# Minibinder variants against the ferric uptake regulation protein

The target is the bacterial ferric uptake regulation protein.

Target sequence: MKKRGEIMQAEVLAILRRRGTPMSAYEVLGQLRDDNPQLAPPTIYRALAALTERGGVHRLESLNAFIACKSDSHRDASILSICDDCGEVEEFVSPDLLKALSSIAGQSGFAPTRHVIEVHGQCASCGSARDQA

Starting binder sequence: NKNKEKQLILITLINDKEGEEKILLIFMYKSGRIDIKTPDGEIYTLTKEELKFLDDLIRVMKIELRKIEKKRNQ

The predicted pose of the binder on its target:
Amino acid sequence: MKKRGEIMQAEVLAILRRRGTPMSAYEVLGQLRDDNPQLAPPTIYRALAALTERGGVHRLESLNAFIACKSDSHRDASILSICDDCGEVEEFVSPDLLKALSSIAGQSGFAPTRHVIEVHGQCASCGSARDQA
Amino acid sequence: NKNKEKQLILITLINDKEGEEKILLIFMYKSGRIDIKTPDGEIYTLTKEELKFLDDLIRVMKIELRKIEKKRNQ
Repeated sequence: MKKRGEIMQAEVLAILRRRGTPMSAYEVLGQLRDDNPQLAPPTIYRALAALTERGGVHRLESLNAFIACKSDSHRDASILSICDDCGEVEEFVSPDLLKALSSIAGQSGFAPTRHVIEVHGQCASCGSARDQA
Repeated sequence: NKNKEKQLILITLINDKEGEEKILLIFMYKSGRIDIKTPDGEIYTLTKEELKFLDDLIRVMKIELRKIEKKRNQ
């Protein structure tokens, strides 16, 4: 009966993929409650944690939100650029950045096993609209 | 006319080998200030000497932001 947790994870991932921009745990819960009004928040938190641990979802610390991993052609999608206006998120890889981070963390005695880099800015579409306004 | 430094980059470094997450945060601000928050909650602001060590980090992040702008053209 491990299927309940996997079914919930699949439903959460589908919501995040359909949305395409970051969602908080409460936003995910709200959508799931349309079909299951008694769904408890800890169930969603566990599903999001499991998805994050296995690499299906990125947890965005700067936003307290989640987004589905694209995980296509990139080996380690560890850099997330976030548009502050529309919430669009893009994934990038930079080996030079990873090397620099490992050197800095080593000086503090911290040995990271994984990392997430969140870069806040403005996408080209939102930048153009804002300049005209 | 503002009192708050705007955060541009948050770097989250995670060690989860021992069944619990230990998190180190690096905050990079528009002003060029860099703070590091250790898993114990202590916060360090980097000195000028330490910032020279990070010059490549800032340069690479600027390159990644330019890639975001270029992706729109494809």

All structures and effects on binding described here come from computational prediction, not from laboratory measurement.

## The binder's helix and its surroundings

The first mutant combines I23K, in the binder's second strand, with F53G, in its helix. Predicted binding is greatly improved over the start. I23 only grazes target E61, whereas K23 forms a salt bridge with it, despite the positive charge of target R59 nearby. G53 gives up the contact of F53 with target I104, while farther along the helix K71 gains target F92 and R72 gains target G121 and Q122. The charge pair plausibly helps, but neither substitution is tested alone. Both are kept in the template, the design on which further mutants are built.

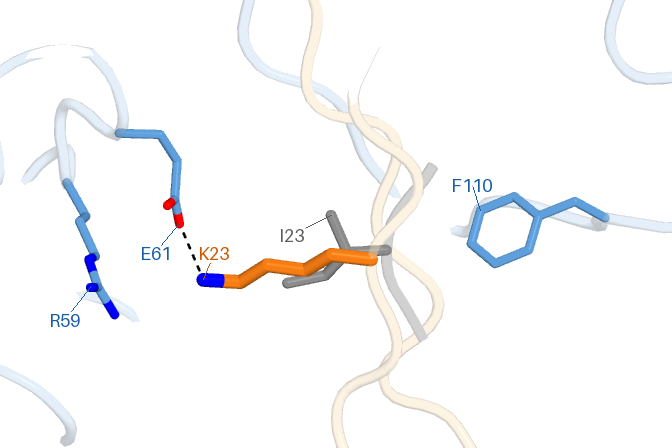
I23K with target R59, E61 and F110, showing the old side chain in gray, the new one in orange and target residues in blue. Each close-up shows one of several predicted models, with close polar atoms joined by dashes; some don't hold up in repeat predictions, and the text doesn't count them.

With K17H in a binder loop and I68T in the helix, predicted binding is reduced. K17 rests against target T113 and I68 against target F92 and V119, and neither replacement holds a lasting contact. Small, polar threonine probably suits that hydrophobic patch poorly, though the loop substitution may share the blame. The template is retained.

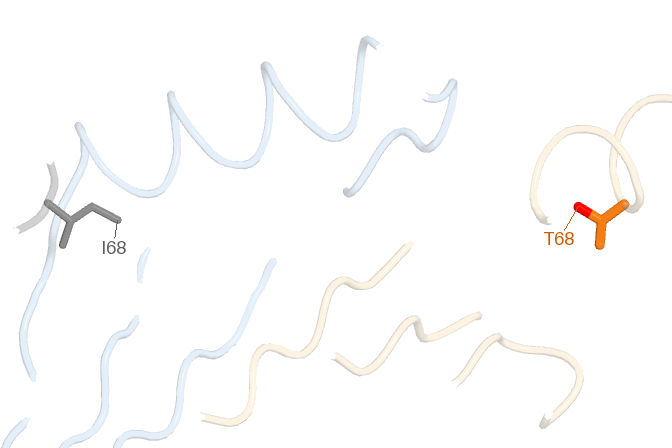
I68T, with the old binder overlaid on the new pose and no target residue near enough to draw.

The next mutant pairs L8Q, in the first strand, with R72I, near the end of the helix, and is expected to be a much weaker binder. In the template, L8 makes a backbone hydrogen bond with target H120, and R72 hydrogen-bonds to target S81 and the backbone of Q122. Isoleucine cannot make arginine's side-chain bonds, but the mutant has no reliable placement on the target, so the cause stays open. It is discarded.

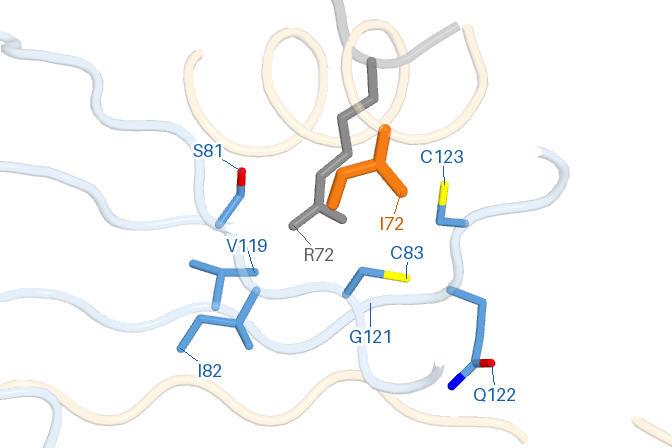
R72I among target residues including S81, V119, G121 and Q122.

Q7G, in the loop before the first strand, together with R72Y is far inferior to the template by the score. Binder position 7 is marginal to the interface before and after. Y72 keeps none of the arginine's contacts, and binder M61, I68 and K71 lose their packing against target L97, F92 and E90, respectively. This suggests a loosened helix, although the added flexibility of glycine could also matter. Neither substitution is kept.

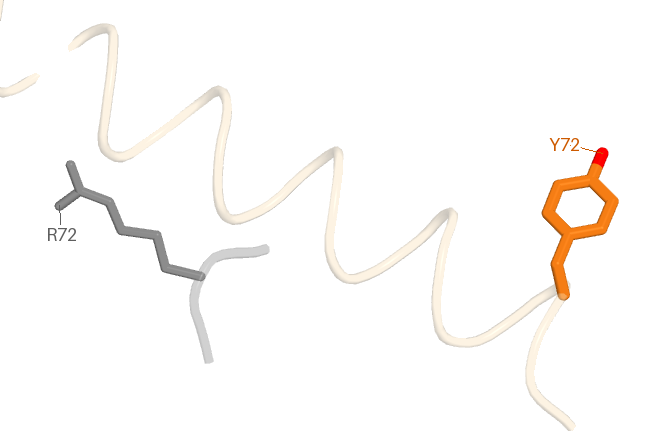
R72Y, with the old binder superposed on the new pose and no target residue within drawing range.

Combining L10R in the first strand with R72E makes predicted binding much weaker. L10 lies against target E61 and S62 and pairs its backbone with target E118. An arginine might seem suited to these acidic neighbors, but it arrives with a charge reversal at binder position 72, and no trustworthy complex emerges to separate their effects. The template stands.

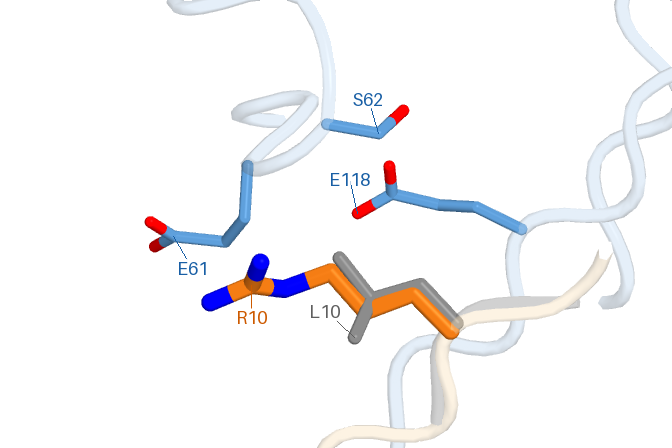
L10R beside target E61, S62 and E118.

L54Y, a single substitution in the helix, reduces predicted binding. Leucine and tyrosine both contact target I104, so the differences lie elsewhere. Target F110 trades binder L24 and P39 for E20 and K22, and binder E21 loses its salt bridge to target R114. The larger ring may fit awkwardly among its present neighbors, and the mutant is set aside.

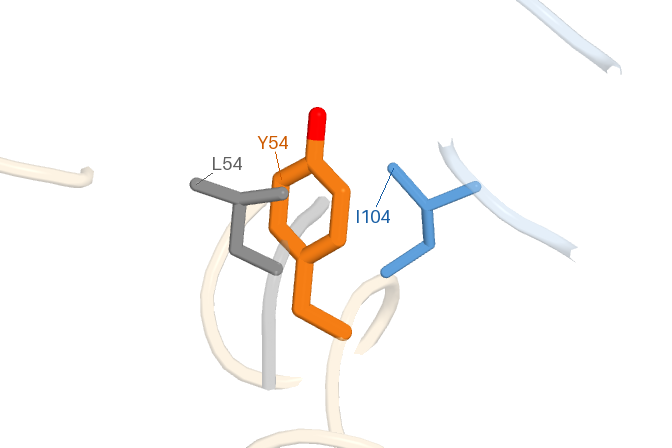
L54Y next to target I104.

## The binder's strands and the hydrophobic face

T12L, in the middle of the first strand, is expected to give a far weaker binder. T12 pairs its backbone with target V116, while the leucine mutant cannot be placed with confidence. Leucine could make the same backbone bond, so the inference is that threonine's side chain matters, perhaps through its small size, its polarity or its β-branched preference for strands. T12 stays.

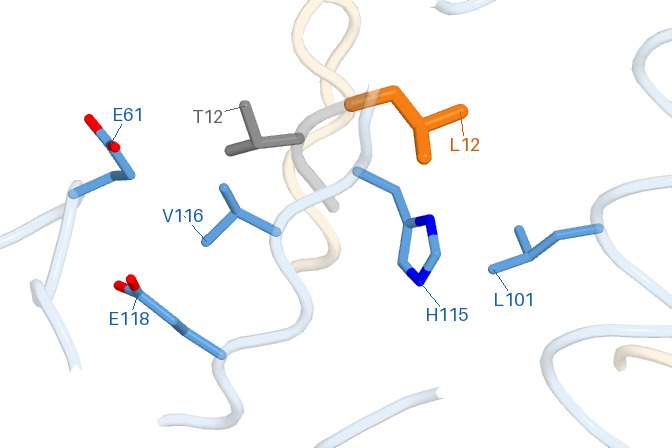
T12L with target E61, L101, H115, V116 and E118.

Q7G returns alongside I14N in the first strand, and this mutant is inferior by the score. G7 remains peripheral. N14 preserves the backbone pairing with target T113 and R114 but drops a further hydrogen bond to T113, and binder K71 loses its salt bridge to target E90. Asparagine favors strands less than isoleucine does, which may contribute, but the two substitutions are not separated. The template is unchanged.

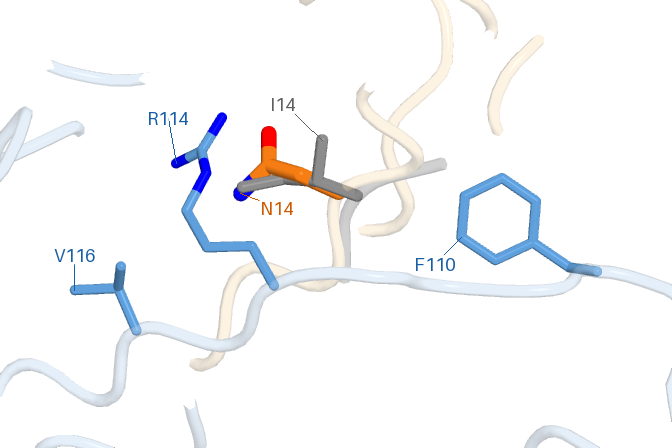
I14N near target F110, R114 and V116.

When L24Y in the second strand accompanies L54Y, predicted binding is stronger. L24 contacts target F110, whereas Y24 joins Y54 against target I104, and binder K22 takes up contact with F110. Since L54Y alone is unfavorable, L24Y accounts for the turnaround in this setting, although its effect without Y54 is unknown. The two rings may cover this hydrophobic part of the target helix better together. The double mutant becomes the template.

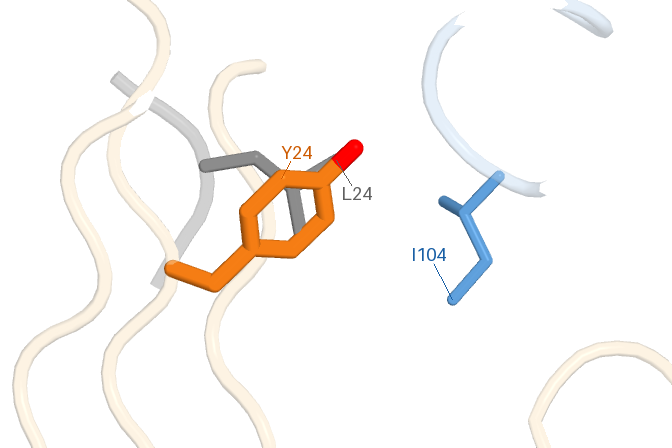
L24Y with target I104, the old binder overlaid on the new pose.

I11M in the first strand plus I68L in the helix gives weaker predicted binding. M11 still reaches target L101 and I117, but L68 sits against target S81 instead of F92. Binder L13 and Y24 also lose target L101 and I104, respectively. Both substitutions preserve hydrophobicity, which suggests that shape matters at one or both sites. Neither is carried forward.

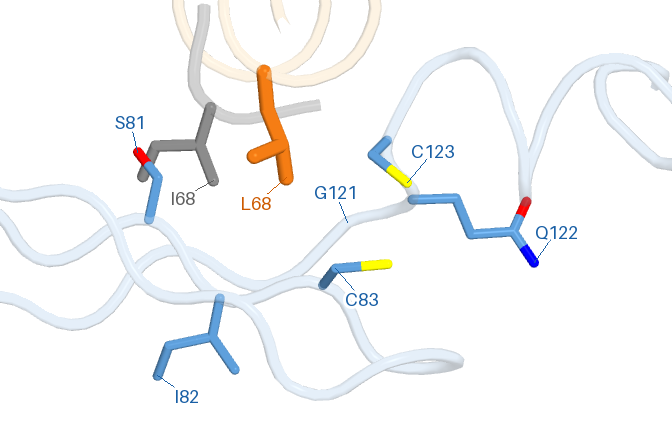
I68L near target S81, G121, Q122 and their neighbors, with the old binder superposed on the new pose.

With I11V alone, predicted binding is sharply reduced. I11 spans target L101 and I117, while valine, one carbon smaller, reaches only L101 here. Binder Y24 again loses target I104. Isoleucine probably fills the space between the target's helix and strand more completely, and it remains in the template.

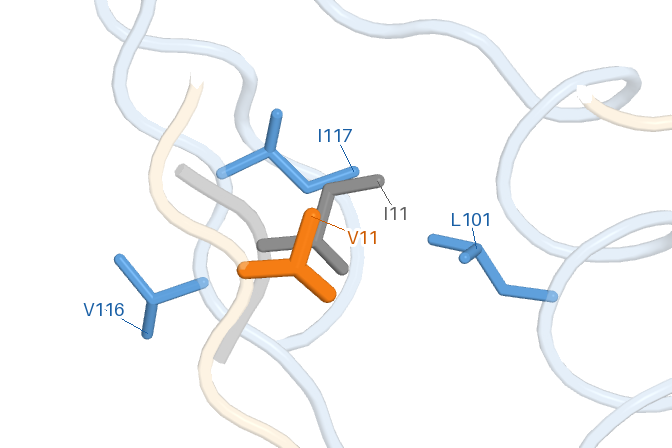
I11V facing target L101, V116 and I117.

The loop substitution E20L leaves predicted binding essentially unchanged. Glutamate and leucine both lie against target F110, and the only added contact is between binder R72 and target G121. A more hydrophobic side chain seems to offer little at this position, so the template keeps E20.

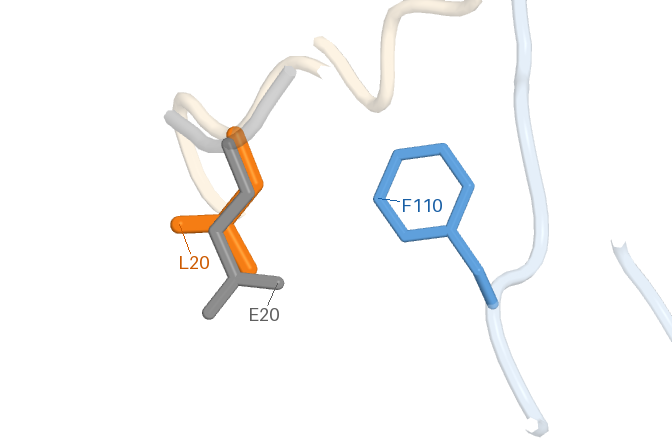
E20L beside target F110.

The helix mutant Y54M is far inferior by the score. Tyrosine sits against target I104, which methionine only brushes. New contacts elsewhere, including binder L57 with target A100 and binder I68 with target V119, do not compensate. With Y24 present, a broad, rigid ring appears to serve position 54 better than a flexible chain, and Y54 is retained.

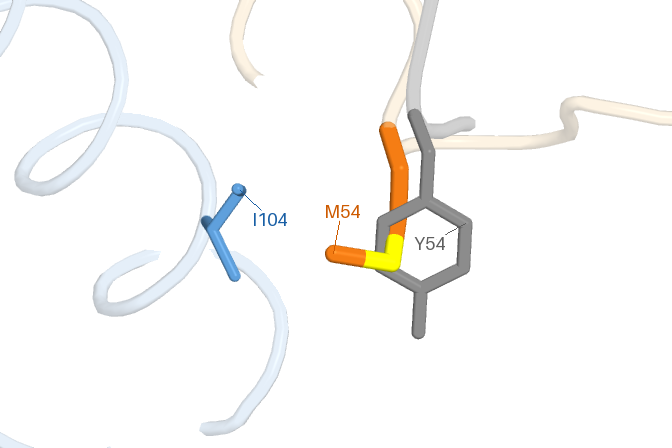
Y54M alongside target I104.

Pairing I11V with I14Y, both in the first strand, is expected to produce a much weaker binder. Y14 keeps the backbone bonds of I14 and adds a hydrogen bond to target E61 and packing against target V116. V11 touches both target L101 and I117 this time, so the contacts at the substituted sites do not explain the result. I11V is strongly unfavorable alone, and tyrosine evidently fails to rescue it. The mutant is dropped.

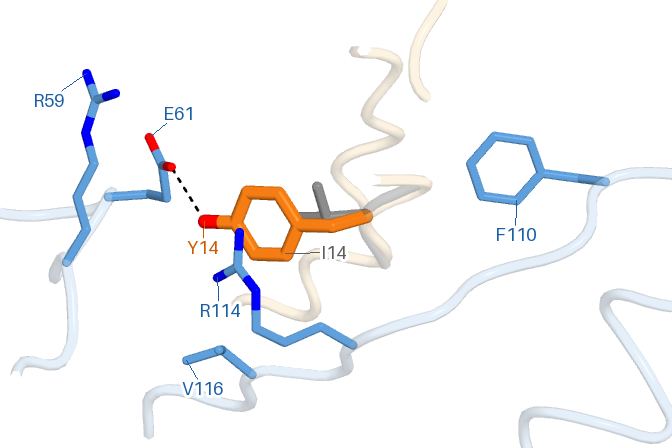
I14Y with target R59, E61, F110, R114 and V116.

## The helix end and the edges of the interface

K22V in the second strand, combined with R72I, lowers predicted binding. V22 maintains the contact with target F110. I72 lies against target C123 and A124 but lacks the arginine's hydrogen bond to target S81. Losing that bond is a plausible cost, consistent with the other replacements of R72, though each comes with a second substitution. The template stays as it is.

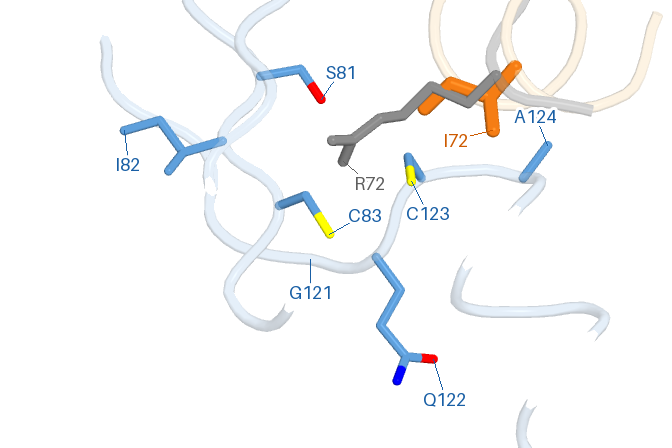
R72I among target residues including S81, Q122, C123 and A124.

Predicted binding is far weaker for the helix mutant I68D. Isoleucine contacts the ring of target F92, whereas aspartate only skims target S81 and Q122. The binder shifts on the target, with L13 and L57 losing target L101 and Y24 losing target I104. A charged group is costly to bury against a hydrophobic surface, which probably drives the rearrangement. I68 is kept.

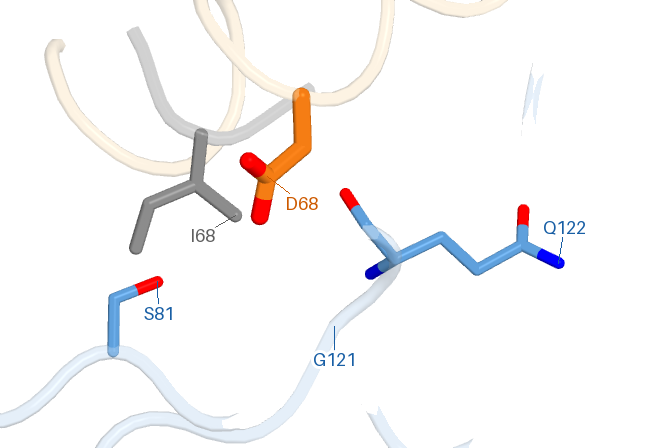
I68D with target S81, G121 and Q122, the old binder overlaid on the new pose.

Q7P, just ahead of the first strand, is superior to the template by the score. Glutamine grazes target V119 and H120 and proline only H120, so direct contact does not explain the gain. Elsewhere, binder T12 regains target E61 and binder E21 recovers its salt bridge with target R114, while L8, L10 and D16 give up some of their contact with the target. Proline may help by stiffening the entry to the strand. The substitution is kept.

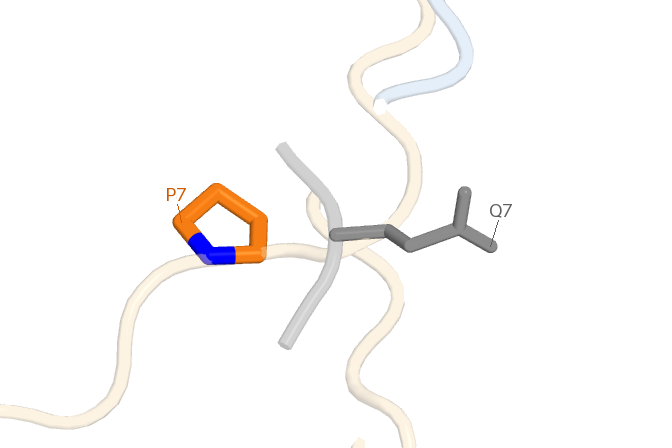
Q7P, with the old binder superposed on the new pose and no target residue close enough to show.

## The whole interface

The highest-ranked design of the series carries Q7P, I23K, L24Y, F53G and L54Y, and it is expected to be a much stronger binder than the start. Its interface is predicted with confidence.

Final binder sequence: NKNKEKPLILITLINDKEGEEKKYLIFMYKSGRIDIKTPDGEIYTLTKEELKGYDDLIRVMKIELRKIEKKRNQ

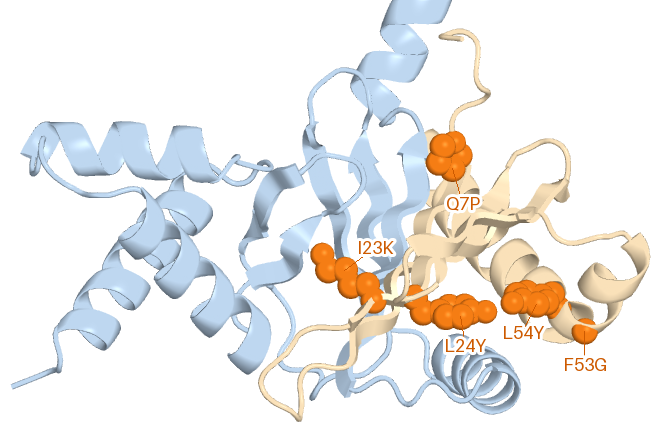
The final complex, with the target in pale blue, the binder in pale orange and side chains that differ from the start as orange spheres.

The predictions favor a binder strand, L8 to I14, whose backbone pairs with the target strand from T113 to H120. Along it they prefer isoleucine at position 11, against target L101 and I117, and threonine at 12, with proline at 7 leading in. Around this strand, binder K23 complements target E61, and binder D16 and E21 complement target R114.

They also favor hydrophobic cover for the target helix. Binder L57, V60 and M61 lie along it, and tyrosines at 24 and 54 work as a pair, ending with Y24 against target S108 and F110 and Y54 against target I104. Toward the end of the binder helix, the preferred residues are isoleucine at 68, for target F92 and V119, and, less certainly, a hydrogen-bonding arginine at 72, for target S81 and the nearby backbone.

The single substitutions that most reduce predicted binding, and so are best avoided, are valine at binder position 11, leucine at 12, methionine in place of the paired Y54 and aspartate at 68. Tyrosine at 54 without Y24 carries a smaller predicted penalty.